Designing a minibinder against a Deinococcus cupin

An aspartate sits on a strand of this Deinococcus cupin, carrying its negative charge right beside a greasy patch of two leucines and a phenylalanine. An 88-residue minibinder lays two helices across this mixed surface and the loops around it. All structures and binding outcomes here are computer predictions, not assay results.

Target sequence: MPSRARPEAPPPLNLARLAAGAPGAWVVLPGAEVRVLAMDGKQAGPSESGWLVCLTGEALIDLSEGDFVRLRASEAHRLTPADDWEALPVKAGTVLMLVPDGQQ

Starting binder: MIYKLEGLSEIERIVVEHFYERRGRRGFTAERALQYIRIAMEATPMSEAAIEAFGEIIADITDNPEYLERFDELAKEYLKAREERRRQ

Computed backbone of the complex, before any changes:
């Protein structure tokens, strides 16, 4: 049976709107390690392993040493701790999601 | 900042400023810059002002005229393709 004891069910979590609440800053999803970013400029990424996902829009991921990746919506790039990267939005409304590898 | 940023969209400015910051850095050779510019122009429409800024960045990275010639060819191909799409 669904529980109705909770004071109020939260509205659906729109990831793009959640990220837009703090443009240019990674926002952690409640109760999770996943982070979302509404891009408002170039953004340096954290050095950690996981998946960098483009939820909407499109970004160029500058992987220092001259390498780069084009990341379109629904695409993901595998990050390693050695990657020192920056993301550039190339479409308005670009939202990225960082899914870190699980830690103990 | 560079005053050549006038007339650029916000996205164009972000990309152009990034290229200015990266010029002279390890790994950001003229070859890599050209590849990056090609991908950027495929990903988002670029104004003539942005194209001019990219040309200036290439000229700042290298004195080798072959790279400037390759950039001119890239820009011509881009503008021709854009014009053909408009006529369709």
């Amino acid at each position: 049976m669904p529980s109705r004891a909770r004071p109020e069910a939260p509205p659906p979590l729109n990831l793009a709107r959640l990220a837009a609440g703090a443009p240019g800053a990674w926002v952690v999803l409640p109760g999770a390690e996943v982070r979302v970013l509404a891009m408002d400029g170039k953004q340096a990424g954290p050095s950690e392993s996981g998946w960098l996902v483009c939820l909407t829009g499109e970004a160029l991921i500058d992987l220092s040493e001259g390498d780069f990746v084009r990341l379109r919506a629904s695409e993901a790039h595998r990050l390693t701790p050695a990657d020192d990267w920056e993301a550039l939005p190339v479409k308005a409304g670009t939202v990225l999601m960082l899914v870190p590898d699980g830690q103990q | 900042m560079i005053y050549k940023l006038e007339g650029l969209s916000e996205i164009e400015r972000i990309v152009v400023e990034h290229f200015y910051e990266r010029r002279g850095r390890r790994g950001f050779t003229a070859e890599r810059a050209l590849q990056y510019i090609r991908i950027a122009m495929e990903a988002t429409p670029m104004s003539e002002a942005a194209i001019e800024a990219f040309g200036e960045i290439i000229a700042d990275i290298t004195d080798n005229p072959e790279y400037l010639e390759r950039f001119d060819e890239l820009a011509k191909e881009y503008l021709k393709a854009r014009e053909e799409r408009r006529r369709q």

The aspartate is the target's Asp62, and the patch is Leu60, Phe68 and Leu88, continuing to Pro89 and Val90. Each variant makes one swap in the parent sequence, meaning the best design so far, and is compared with it.

A43Q changes the binder's Ala43, which rests against the target's Val90 from helix 2. Predicted affinity falls. The model cannot place this variant reliably, so its contacts are unknown, but glutamine may be too long or too polar for the spot.

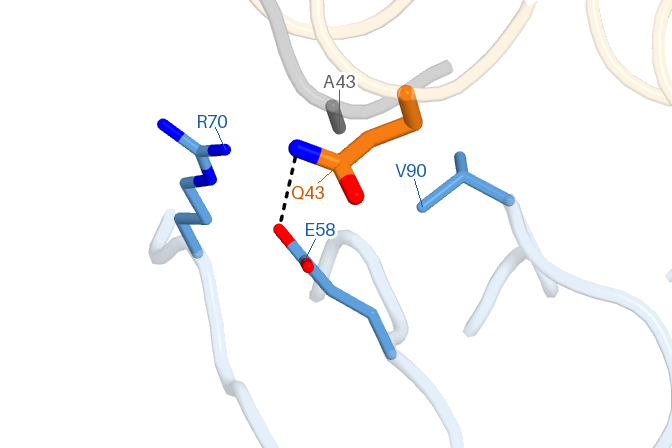
A43Q near the target's Glu58, Arg70 and Val90, with the old side chain gray, the new one orange and target residues blue. The close-ups each come from a single predicted structure, whose polar contacts are dashed; the text counts only contacts that most of the models share.

On helix 1, I14S replaces an isoleucine that lies against the target's Gly41, Lys42, Leu88 and Pro89. Predicted binding is reduced. Serine only grazes the first three, and the binder's His18 stops packing against the target's Asp62. A small polar side chain probably leaves this surface poorly covered.

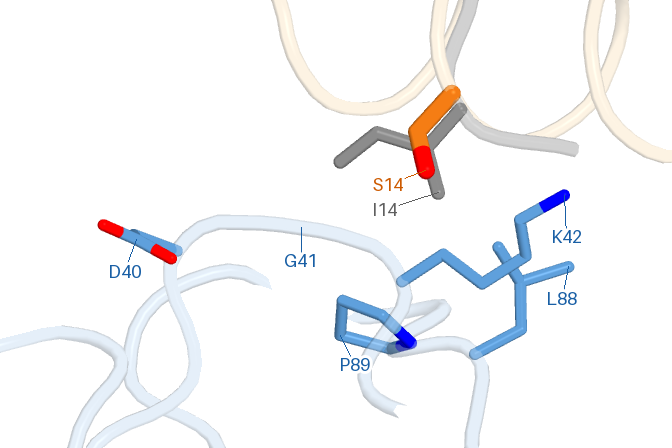
I14S beside the target's Gly41, Lys42, Leu88 and Pro89.

The binder's His18, also on helix 1, hydrogen-bonds to the target's Lys42 and Asp62 and touches Leu88. With H18R, the design is less likely to bind, by the model. No dependable pose emerges. Arginine could in principle pair with Asp62, but it may be too bulky here, or be repelled by Lys42.

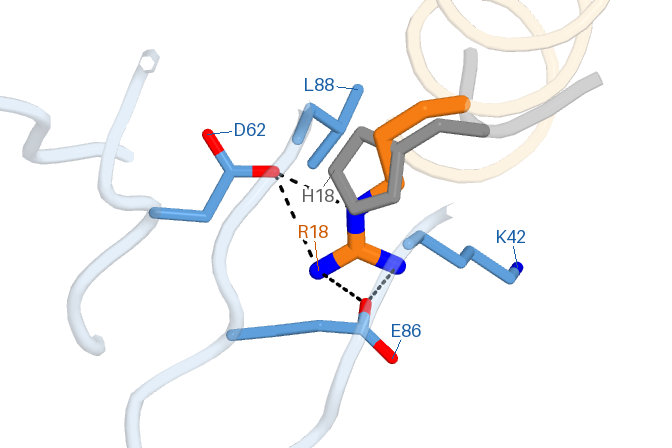
H18R with the target's Lys42, Asp62, Glu86 and Leu88.

R22K alters the helix 1 arginine that forms a salt bridge with the target's Asp62. Predicted binding is essentially unchanged, and the parent sequence keeps Arg22. Lysine makes the same bridge, which suggests that either positive side chain can do the job.

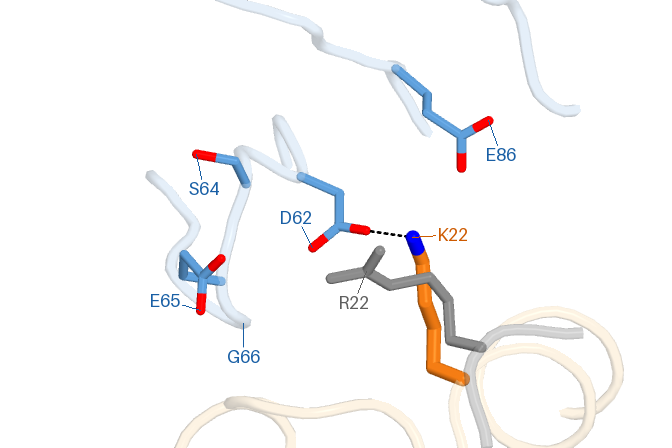
R22K near the target's Asp62, Glu65 and Glu86.

I11D puts aspartate in place of the binder's Ile11, a helix 1 residue nestled against the target's Val90 and Lys91. Predicted affinity falls sharply, and the model settles on no clear complex. Pressing a charged group against valine probably costs more than any attraction to the lysine could repay.

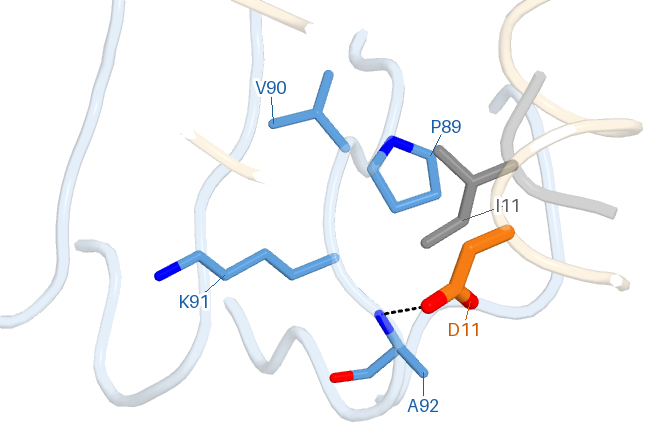
I11D beside the target's Pro89, Val90, Lys91 and Ala92.

Gly27, in the loop between the binder's two contact helices, just brushes the target's Glu65 and Gly66. The swap G27H reduces predicted binding. There is no trustworthy pose to inspect, but glycine allows backbone shapes that other residues resist, and the loop may need one.

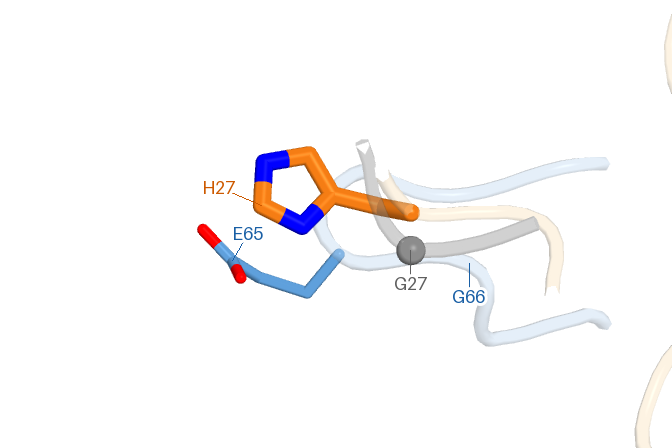
G27H next to the target's Glu65 and Gly66.

I14R returns to the binder isoleucine that covers the target's Gly41, Lys42, Leu88 and Pro89. By the model, this variant is less likely to bind, and its placement is uncertain. Arginine has plenty of bulk, so size alone seems unable to substitute for a nonpolar side chain.

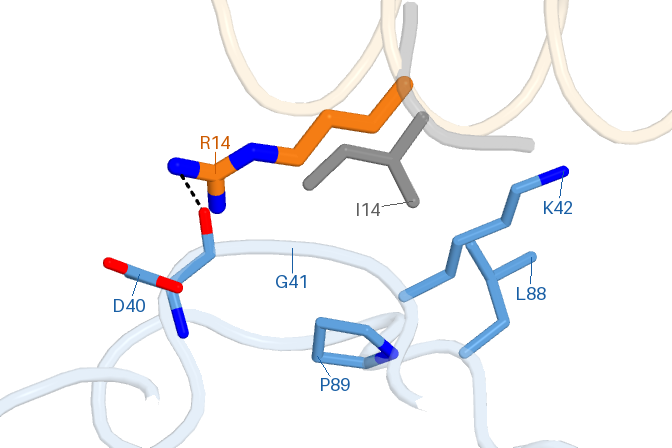
I14R among the target's Asp40, Gly41, Lys42, Leu88 and Pro89.

I14K offers lysine to the same four target residues in place of Ile14. Predicted binding is greatly reduced, with no reliable pose. A positive charge may sit badly near the target's Lys42, though that does not explain why lysine fares worse than arginine. Lost hydrophobic packing is the likely thread linking both to serine.

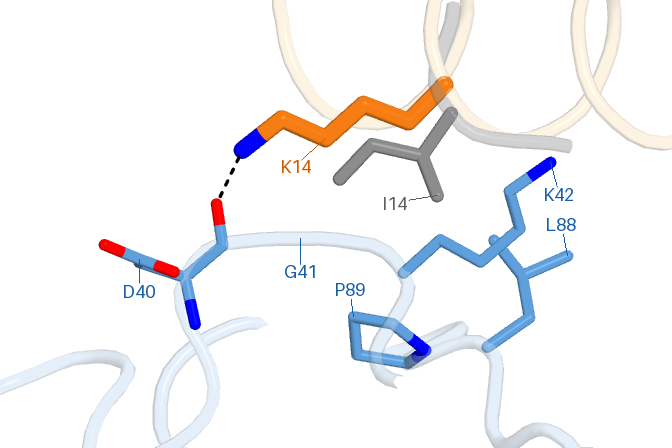
I14K among the target's Asp40, Gly41, Lys42, Leu88 and Pro89.

I11V trims one carbon from the binder side chain that meets the target's Val90 and Lys91. Predicted affinity falls, though less than with aspartate. The model gives no firm arrangement, but since valine is still hydrophobic, the position appears to need isoleucine's reach as well as its greasiness.

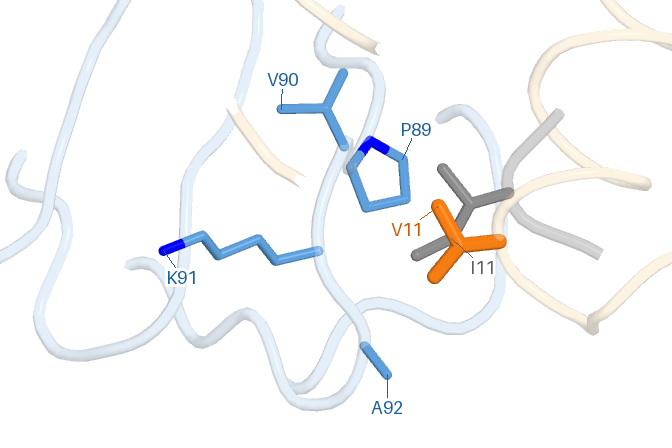
I11V beside the target's Pro89, Val90, Lys91 and Ala92.

On helix 2, R32K exchanges an arginine that is salt-bridged to the target's Asp67. Predicted affinity rises, and Lys32 joins the parent sequence. The bridge survives, while the binder's Glu42 gains a backbone hydrogen bond with the target's Arg70 and the binder's Tyr36 eases off the target's Asp62. The shorter lysine may let the helix settle differently while holding the same charge pair.

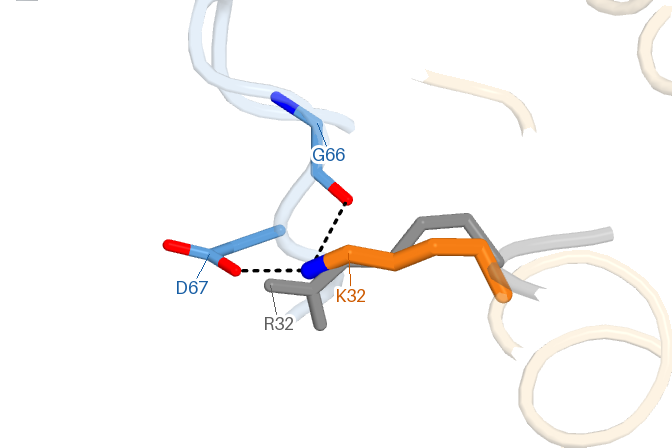
R32K with the target's Gly66 and Asp67.

Y36R replaces that helix 2 tyrosine, which now leans on the target's Phe68. Predicted binding is improved, and the swap is carried forward. Arg36 lies along the target's Leu60 and Phe68, forms a salt bridge with Asp62 and hydrogen-bonds to the backbone of Gly66. Arginine plausibly suits this boundary because its carbon stem can cover nonpolar residues while its charged tip reaches polar ones.

Contacts on helix 1 shift too. The binder's Val15 picks up the target's Val90, and its Phe19 picks up the target's Leu60 and Leu88. In exchange, the binder's Ile14 lets go of Leu88, and its His18 loses both the hydrogen bond to the target's Lys42 and its packing against Asp62.

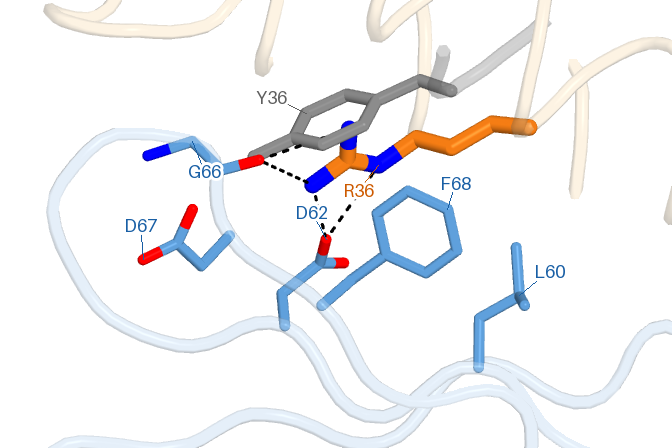
Y36R with the target's Leu60, Asp62, Gly66 and Phe68.

The binder's loop residue Arg26 rests on the target's Glu65 and forms a salt bridge with it. R26S leaves predicted affinity about where it was, so arginine stays. Serine only skims the target's Glu65 and Gly66, suggesting that the bridge adds little, as is common for charge pairs exposed to water.

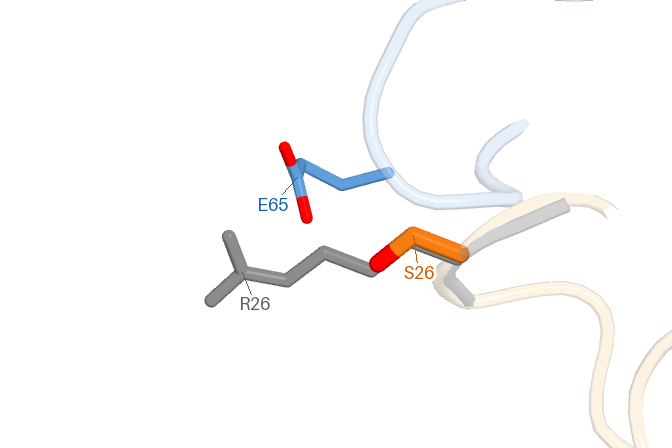
R26S next to the target's Glu65.

H18N revisits the binder's His18, which at this stage touches the target's Lys42 and Leu88 and hydrogen-bonds to Asp62. The variant is more likely to bind, by the model, and becomes the parent sequence. Asn18 keeps only the Leu88 contact, and the binder's Arg25 comes close to the like-charged Lys42, so the contacts do not explain the gain. Perhaps a smaller neutral residue fits more easily here, which would agree with the earlier H18R result.

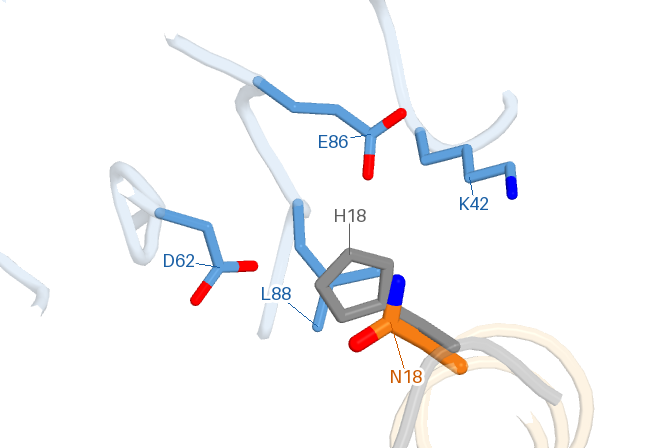
H18N with the target's Lys42, Asp62, Glu86 and Leu88.

A40L enlarges a helix 2 alanine that hardly reaches the target's Val90. Predicted affinity falls. Leucine does pack against Val90, and the binder's Phe28 meets the target's Gly66, but the binder's Phe19 loses the target's Leu60 and Leu88, and its Arg26 no longer rests on the target's Glu65. The extra bulk seems to win local contact by displacing more useful packing.

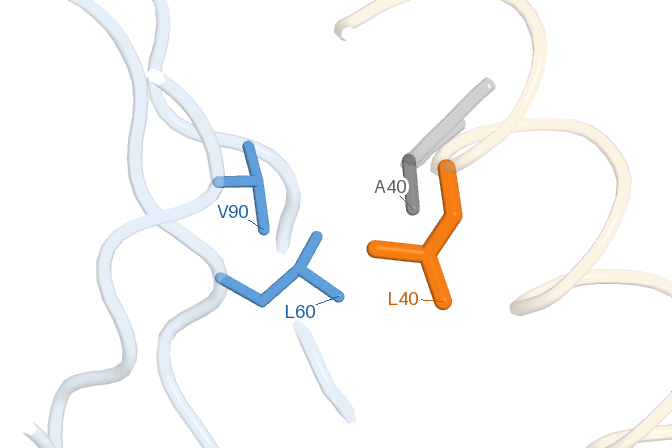
A40L near the target's Leu60 and Val90.

G27Q gives a side chain to the binder's loop glycine, still in light contact with the target's Glu65 and Gly66. Predicted binding is reduced. Glutamine touches that pair just as faintly, while the binder's Arg26 loses its packing against Glu65 and its Arg36 loses the hydrogen bond to Gly66. As with histidine, the loop may be missing glycine's compactness or flexibility.

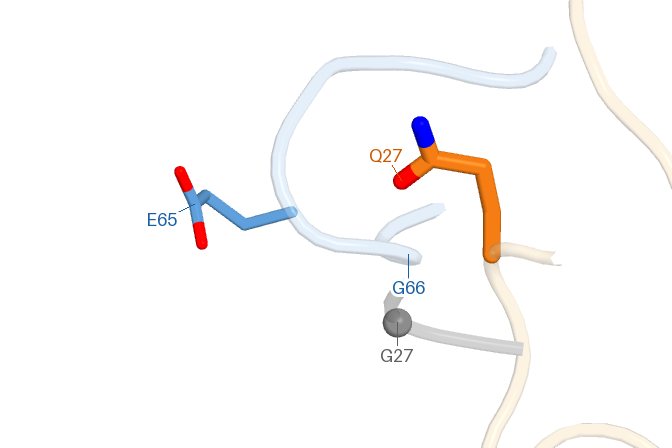
G27Q by the target's Glu65 and Gly66, with the old binder laid onto the new pose.

Thr44, in the loop after the binder's helix 2, hydrogen-bonds to the backbone of the target's Val90. With T44Y, predicted affinity falls steeply. Tyrosine loses that bond and scarcely meets Val90. The binder's Ile11 slips from the target's Pro89 and Val90 toward Ala92, and the binder's Ala43 gains contact with the target's Lys91. The large ring probably cannot put its hydroxyl where threonine did, and disturbs nearby packing as well.

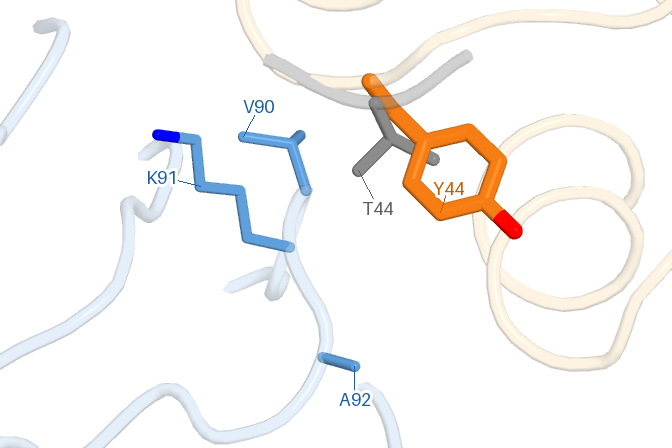
T44Y beside the target's Val90, Lys91 and Ala92.

A43W places tryptophan where the binder's Ala43 sits against the target's Val90. The model rates this variant far less likely to bind and finds no convincing pose. Taken with glutamine, this points to a tight space in which a bigger side chain pays a bigger penalty.

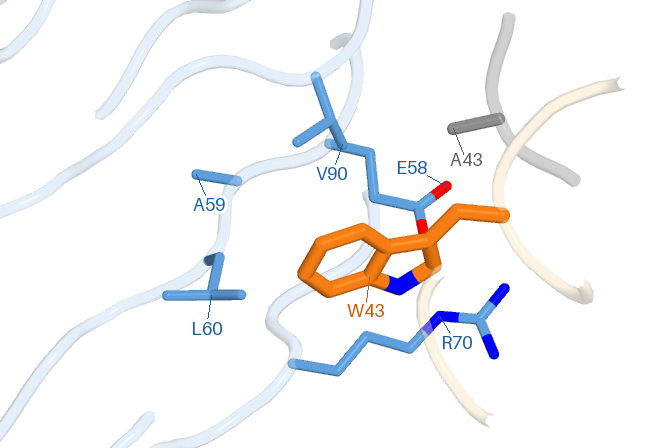
A43W among the target's Glu58, Leu60, Arg70 and Val90.

The best design overall is R32K+Y36R+H18N. Its predicted binding is greatly improved over the start, and its interface is modelled with confidence.

Final binder: MIYKLEGLSEIERIVVENFYERRGRRGFTAEKALQRIRIAMEATPMSEAAIEAFGEIIADITDNPEYLERFDELAKEYLKAREERRRQ

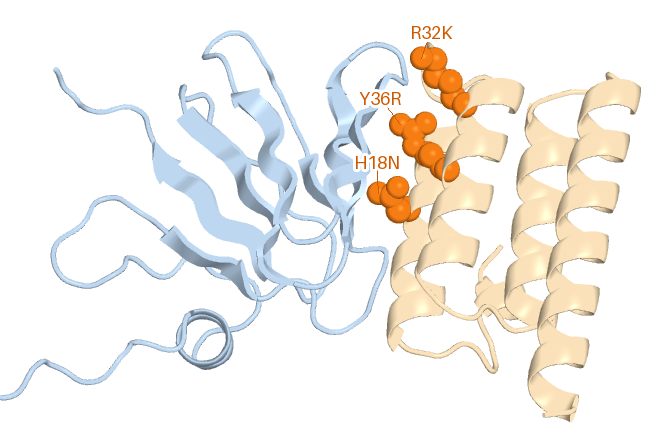
The whole final complex, with the target pale blue, the binder pale orange and the side chains from R32K+Y36R+H18N as orange spheres.

The predictions favor a binder that fits closely around the target's Pro89 and Val90. On the binder, that means isoleucine at positions 11 and 14, small alanines at 40 and 43, and Thr44 to hydrogen-bond to the target's backbone. The binder's Val15, Phe19 and Ile39 add nonpolar cover over Val90 and the leucine and phenylalanine patch, although no variant tests them.

Along the target's acidic edge, the predictions favor well-placed positive charges: lysine at binder position 32 for Asp67, arginine or lysine at 22 for Asp62, and arginine at 36 to span both Asp62 and the greasy patch. Binder position 18 does best with a compact, neutral asparagine, 27 with glycine, and 26 tolerates losing its salt bridge. The changes to avoid, by the model, are charged or shorter side chains at 11 and 14, arginine at 18, and added bulk at 27, 40, 43 or 44.